Mutating a minibinder against a bacterial phosphohydrolase

The surface this binder covers, on a phosphohydrolase from a Prolixibacteraceae bacterium, is a patch of helices and adjoining loops where phenylalanines and other hydrophobic side chains lie among glutamates and polar groups.

Target sequence: MSILDLSIETGIIKTLSGKQFSLFEPAPEMIDILDIAAGLANKGHFSGLTPWFFSIAQHSIMVCDEFSFCDFSIDPKLKLLALLHDAAEAYIGDMIKPLKVRIPQFLEIEERIMKAICCRYNLDYSSLHLIKSTDIFIQEVEYNAFYRGGKLTYMNPQQAKNVFLDRFKEYYQEKV

Starting binder, 64 residues: MTLEEKMIRIAEEFKKEYGLSDKQADGMVQMGLLFAMSLGKDDMSDEEIEETFNKLIKIWDELR

Predicted starting complex, target first:
């Protein structure tokens, strides 16, 4: 049985960190921030339908960085949740919203992965709604840059990965 | 006067009106500069800056 055939049968993939990750039964111990950072930095936001490469990691950094004004209590867990709000896409990719809403099984898979990520980092999944208004503002900034003749600072994948990891380190407090 | 300097001045007015912290006022300037860059603007009038900051306040009021 080939490596591809085994992954199709089991739903288990190997990640950059060397961990095995279950797409359909994810658990917190399968989550590694290096896999998330690399996966988000190497994937284009908006399914890559942009005039230049703009990673999911760069989007995540922008939402995290601008979140603090939207929340009048400065909570490192909420900043971290903002940074990680699209983290499931590291494993399953970016699917544009109009397509995703017509595939309920994909939404269910994404939800399970995101819950495992939240559990791994002691975040409250139900608080994701607090990120929404900042995410919408950043989406307008992106739309202006991509489709209204504006611009954004360019980040290559390595820059986006490094900055993403620096933000994670800033806001994540490991429990002993 | 640079766009950033104009935004800092106007953000101080918003800080007083809405009771923002120093960090929140700095965040407002950062978001305003990001929005201006996204439109390809090197400068904005005071009115344009106020409209942008009012948009930010309105969006974020929904979270309080």
């Amino acid at each position: 049985m080939s490596i591809l055939d085994l992954s199709i049968e089991t739903g288990i993939i190997k990640t950059l960190s060397g961990k095995q990750f279950s797409l359909f039964e994810p658990a917190p111990e399968m989550i590694d921030i290096l896999d998330i950072a690399a996966g988000l930095a190497n994937k284009g936001h908006f399914s890559g339908l942009t005039p230049w490469f703009f990673s999911i990691a760069q989007h995540s950094i922008m939402v995290c960085d601008e979140f603090s004004f939207c929340d009048f209590s400065i909570d490192p867990k909420l900043k971290l949740l903002a940074l990680l709000h699209d983290a499931a896409e590291a494993y399953i990719g970016d699917m544009i919203k109009p397509l995703k809403v017509r595939i309920p099984q994909f939404l269910e898979i994404e939800e399970r992965i995101m819950k495992a990520i939240c559990c791994r980092y002691n975040l409250d999944y139900s608080s994701l709604h607090l990120i929404k208004s900042t995410d919408i503002f950043i989406q307008e900034v992106e739309y202006n840059a991509f489709y209204r003749g504006g611009k954004l600072t360019y980040m290559n994948p390595q820059q986006a990965k490094n900055v993403f990891l620096d933000r994670f380190k800033e806001y994540y407090q490991e429990k002993v | 006067m640079t766009l950033e300097e104009k935004m800092i001045r106007i953000a101080e007015e918003f800080k007083k009106e809405y009771g923002l912290s120093d960090k929140q006022a700095d965040g407002m300037v950062q978001m305003g500069l990001l929005f201006a860059m996204s439109l390809g603007k090197d400068d904005m009038s005071d009115e344009e800056i106020e409209e942008t900051f009012n948009k930010l306040i309105k969006i974020w009021d929904e979270l309080r």

The binder meets this patch mainly through its second and third helices. All structures and binding outcomes here are computed predictions, not measurements. Each variant is built on the best design so far, called the template, and compared with it.

The verdict on Leu63 to Val: predicted binding is about the same. This third-helix position trades contact with target Leu130 for Phe67 and Ile74, apparently an even exchange. The template keeps leucine.

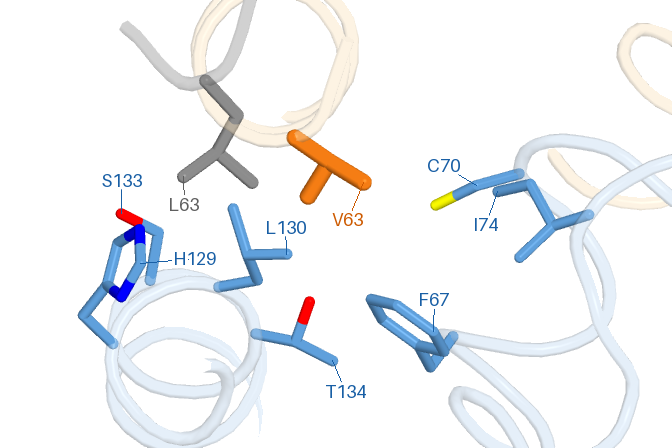
Leu63 to Val near target Phe67, Ile74 and Leu130, with the old side chain gray, the new one orange and target residues blue. Only one of the repeated predictions is pictured each time, with dashes for its possible hydrogen bonds; some don't hold up in repeat predictions, and the text doesn't count them.

Once Leu39 becomes Ala, the modelled interaction is weakened. In the second helix, leucine rests against target Asn144, whereas alanine only grazes Asn144 and Gly150. The lost packing probably explains the decline, and leucine stays.

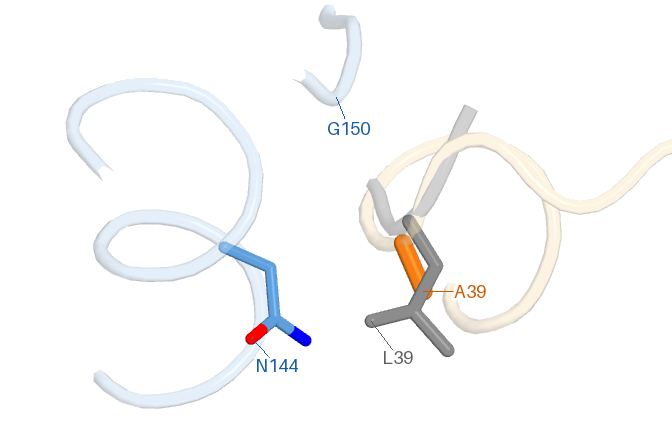
Leu39 to Ala beside target Asn144 and Gly150.

Were the binder to take on Gln30 to His and Leu56 to Phe, the expected result would be better binding. Gln30, in the second helix, has no lasting partner, but histidine lies against target Glu66 and hydrogen-bonds to it. Position 56, in the third helix, touches target Phe137 either way. The new bond is a plausible cause, though this variant cannot separate the mutations. Both enter the template.

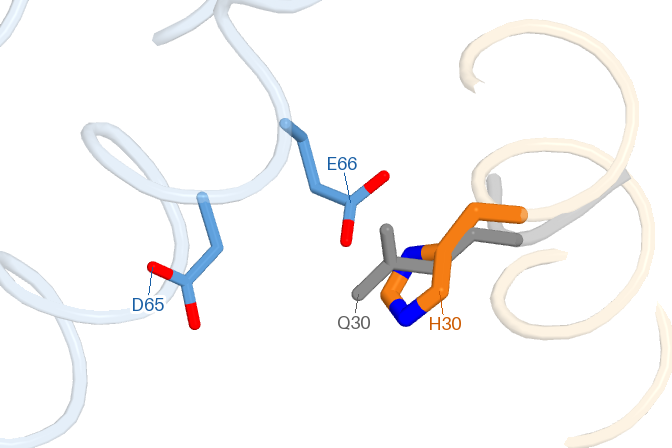
Gln30 to His beside target Asp65 and Glu66.

Set against the template, Met31 to Phe ranks higher for predicted binding. This second-helix methionine touches target Phe69 and Phe137, while the ring touches only Phe137. Elsewhere, binder Lys23 gains target Phe72, and binder Phe56 and Ile59 gain target Cys70. Binder Phe56 leaves target Phe137, and binder Leu63 leaves target Ser133. The benefit may come from aromatic packing or from this wider resettling. Phe31 is carried forward.

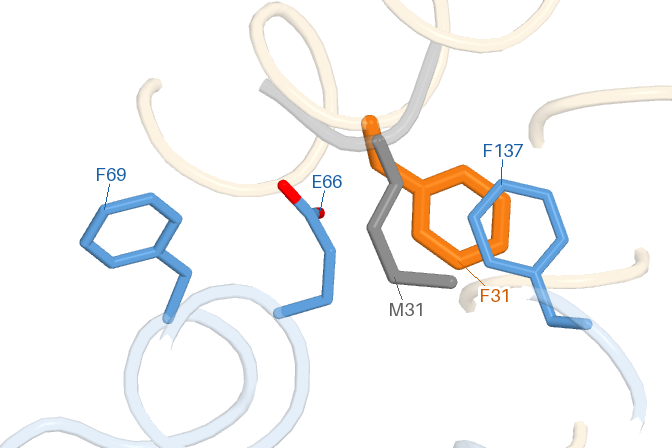
Met31 to Phe among target Glu66, Phe69 and Phe137.

The Leu34 to Pro mutation is predicted to hurt binding severely. Leucine nestles among target Met62, Glu66 and Val141; with proline, no reliable bound arrangement emerges. Proline lacks the backbone hydrogen a helix needs, so it likely distorts the second helix as well as removing packing. Leucine remains.

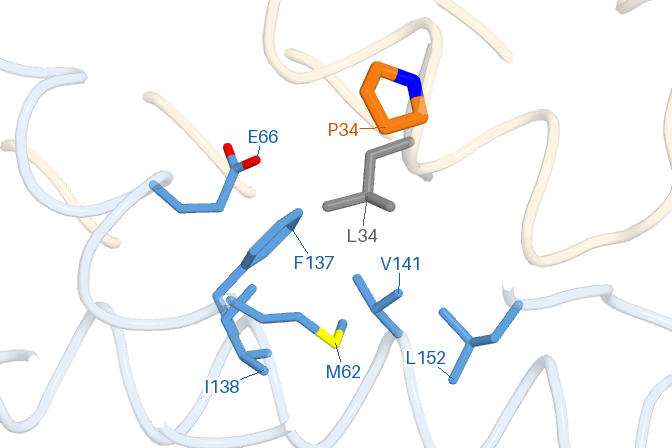
Leu34 to Pro among target Met62, Glu66 and Val141.

The verdict on Phe35 to Val with Met37 to Leu: far poorer predicted binding. In the template's second helix, Phe35 lies against target Phe137 and Glu140, and Met37 touches target Lys151 and shares a backbone hydrogen bond with it. The variant cannot be placed with confidence and is dropped. Replacing a broad ring with small, helix-disfavoring valine is a reasonable suspect, but either mutation could be responsible.

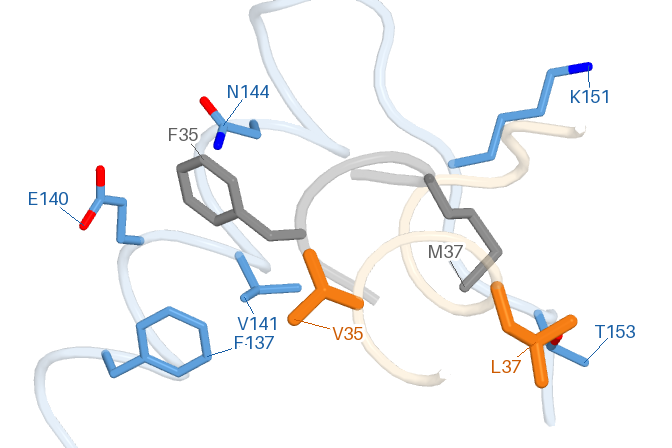
Phe35 to Val and Met37 to Leu near target Phe137, Glu140 and Lys151.

Once Lys23 to Ile and Ser38 to Phe are made in the second helix, the computed interaction is badly undermined. Lys23 leans on target Phe72. Ser38 touches target Val141 and hydrogen-bonds to Asn144 and, backbone to backbone, to Ala145. A ring may not fit that snug site, although the variant's placement is uncertain and neither mutation is tested alone. Neither is kept.

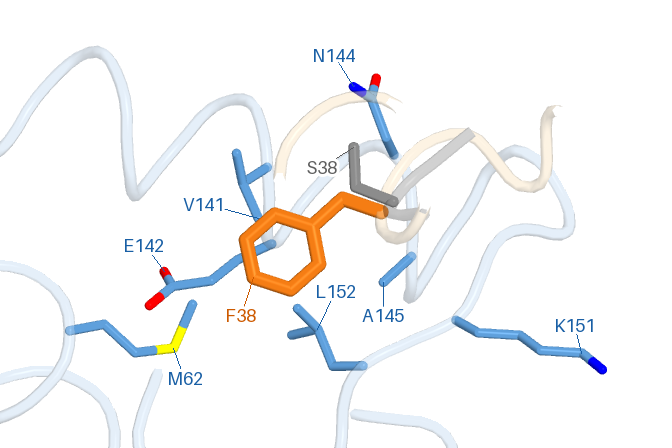
Ser38 to Phe, overlaid on the template's pose, near target Val141, Asn144 and Ala145.

Were the second helix to take on Gln24 to Asp and Leu33 to Arg, a large loss of binding would be expected. Gln24 only brushes target Phe69, Cys70 and Asp71. Aspartate hydrogen-bonds to the Asp71 backbone but brings two negative charges together, which may outweigh that bond. Position 33 has no consistent partner before or after. Binder Lys23 also loses target Phe72, and binder Ile59 loses target Cys70. The template stands.

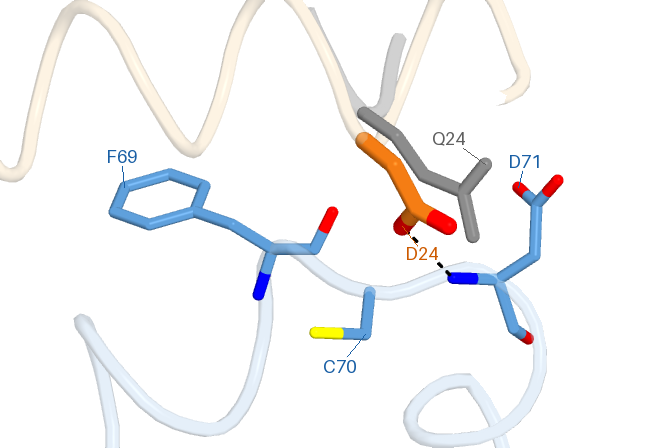
Gln24 to Asp beside target Phe69, Cys70 and Asp71.

Compared with the template, reverting His30 to Gln ranks lower for predicted binding. Histidine hydrogen-bonds to target Glu66 and rests on Phe69, and glutamine sustains neither contact. This single reversal shows that histidine contributes in its own right, so it stays.

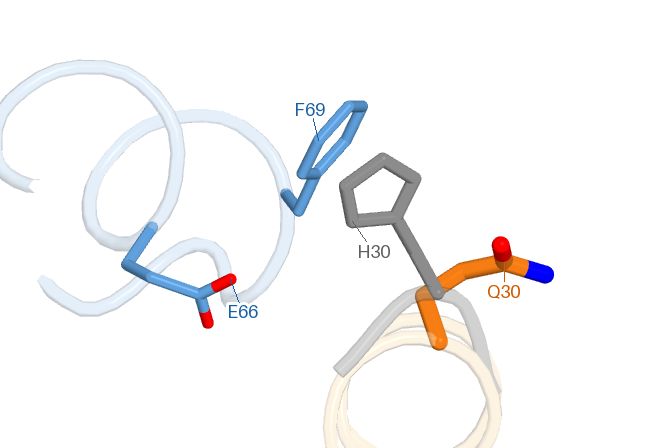
His30 to Gln beside target Glu66 and Phe69.

Pairing Lys23 to Leu with Gln24 to Asn sharply hurts modelled binding. Lys23 contacts target Phe72, while Gln24 skims the neighboring target residues. The variant finds no dependable position on the target, and these modest contacts do not explain so large an effect. Both mutations are discarded.

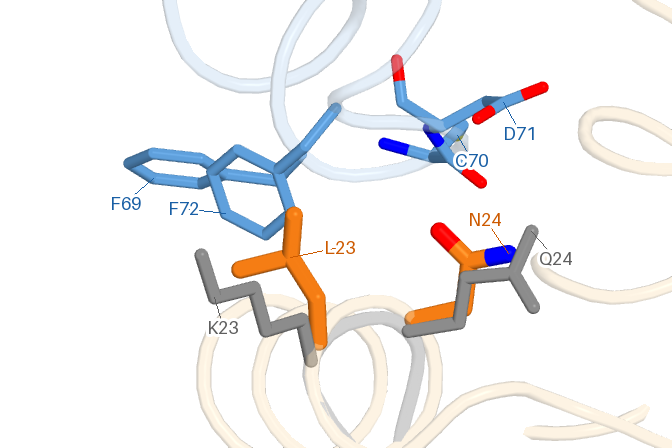
Gln24 to Asn and Lys23 to Leu, overlaid on the template's pose, near target Phe69, Asp71 and Phe72.

The verdict on Lys55 to Ile: much poorer predicted binding. From the third helix, lysine forms a salt bridge with target Glu140. Isoleucine scarcely reaches target Phe137, and binder Phe56 and Ile59 both lose target Cys70. The charge pair seems to help hold this helix in place, and lysine is retained.

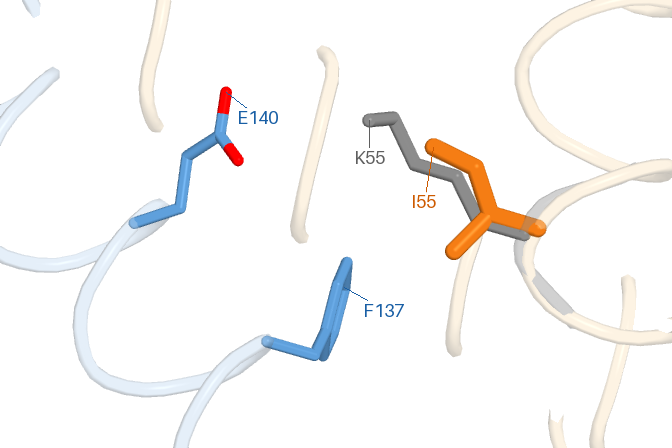
Lys55 to Ile near target Phe137 and Glu140.

Once Ser38 becomes Thr, the modelled interaction is greatly weakened, with no trustworthy bound structure. Threonine keeps a hydroxyl but adds a methyl group where serine fits against target Val141, Asn144 and Ala145. As with phenylalanine earlier, crowding is a likely explanation. Serine stays.

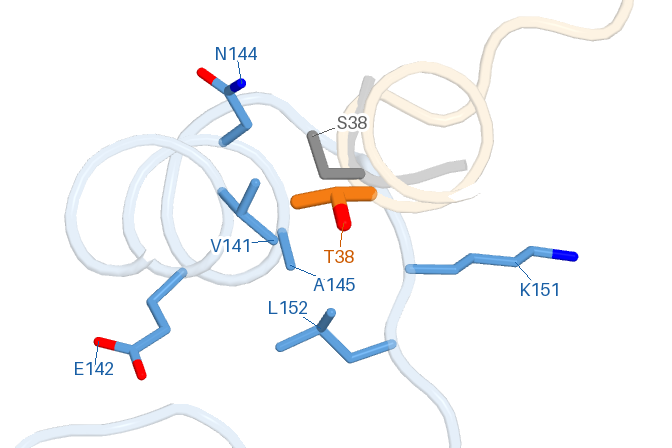
Ser38 to Thr, overlaid on the template's pose, near target Val141, Asn144 and Ala145.

Were the binder to take on Phe35 to Tyr, binding would be expected to improve. Tyrosine preserves the ring's contacts with target Phe137 and Glu140 and adds a hydrogen bond to Glu140. The gain probably comes from adding a polar bond without sacrificing packing. Tyr35 joins the template.

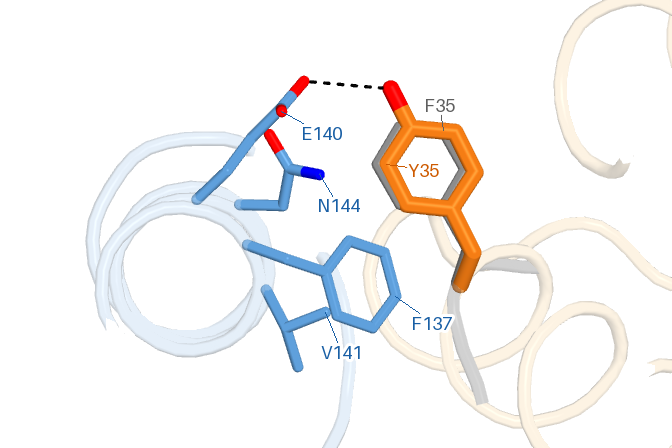
Phe35 to Tyr beside target Phe137 and Glu140.

Against this updated template, Gln24 to Asp alone ranks lower for predicted binding. Glancing contacts with target Phe69, Cys70 and Phe72 give way to packing against Asp71 and a bond to its backbone, again with like charges close. Binder Ile59 loses target Cys70. Repulsion fits both aspartate variants, and glutamine is kept.

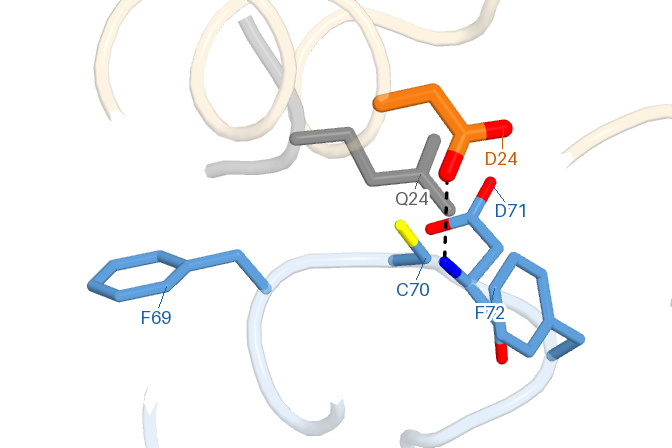
Gln24 to Asp near target Cys70, Asp71 and Phe72.

Combining Phe31 to Pro with Gly40 to Leu is predicted to hurt binding greatly. Phe31 sits against target Phe137, and Gly40, in a binder loop, lightly touches target Gly150. The variant has no convincing fit and is set aside. Proline may break the helix, or leucine may strain the loop.

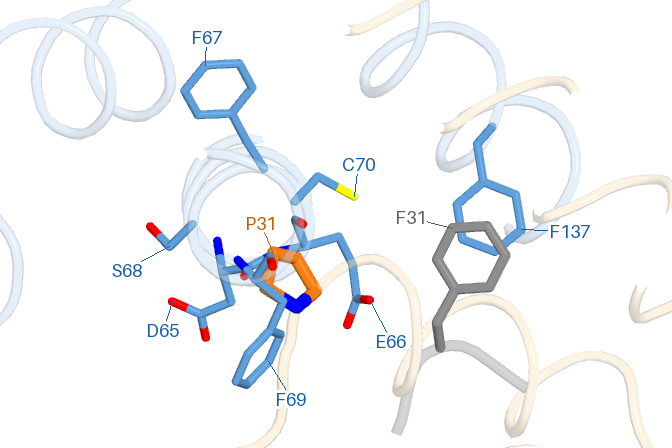
Phe31 to Pro, overlaid on the template's pose, near target Glu66, Phe69 and Phe137.

The verdict on Asp26 to Ile: far poorer computed binding. This second-helix aspartate has no persistent target contact, yet the variant cannot be reliably positioned. The contacts offer no explanation, and the template is unchanged.

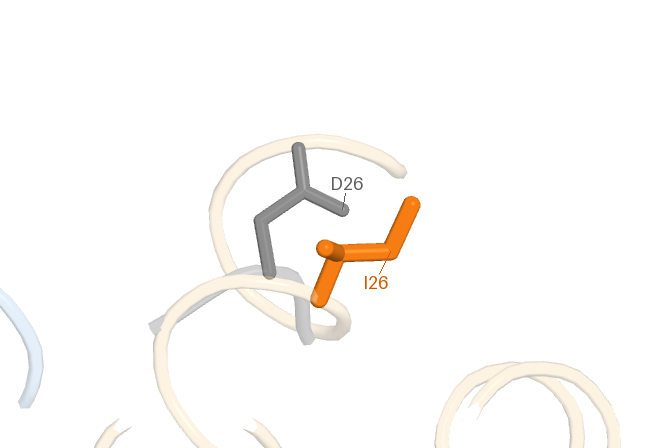
Asp26 to Ile, overlaid on the template's pose, with no target residue close enough to draw.

The best design carries Gln30 to His, Met31 to Phe, Phe35 to Tyr and Leu56 to Phe. Its predicted binding is far better than the starting binder's, and its interface is modelled with confidence.

Final sequence: MTLEEKMIRIAEEFKKEYGLSDKQADGMVHFGLLYAMSLGKDDMSDEEIEETFNKFIKIWDELR

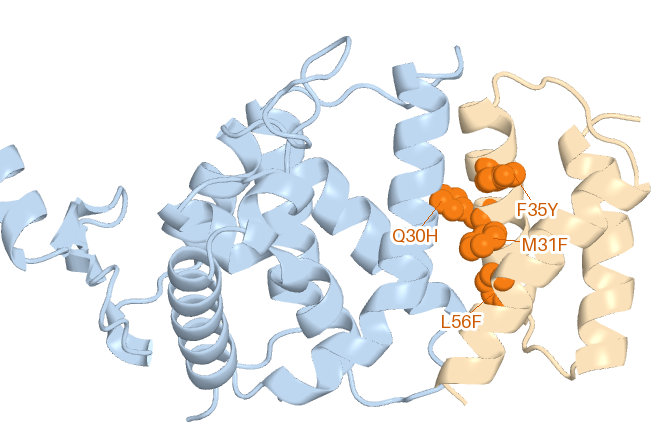
The final complex, with the target pale blue, the binder pale orange and the mutated side chains as orange spheres.

The predictions favor a binder with a hydrophobic center: an aromatic ring at position 31 against target Phe137, Leu34 against target Met62 and Val141, and Leu39 reaching target Asn144. Around it, they favor partners for the target's glutamates, with binder His30 bonding to Glu66, and binder Tyr35 and positively charged Lys55 sharing Glu140. Binder position 38 appears to need a side chain as small as serine, while position 63 accepts leucine or valine. They argue against proline in the second helix, aspartate at binder position 24 near target Asp71, and isoleucine in place of binder Asp26, even though that residue makes no regular contact with the target.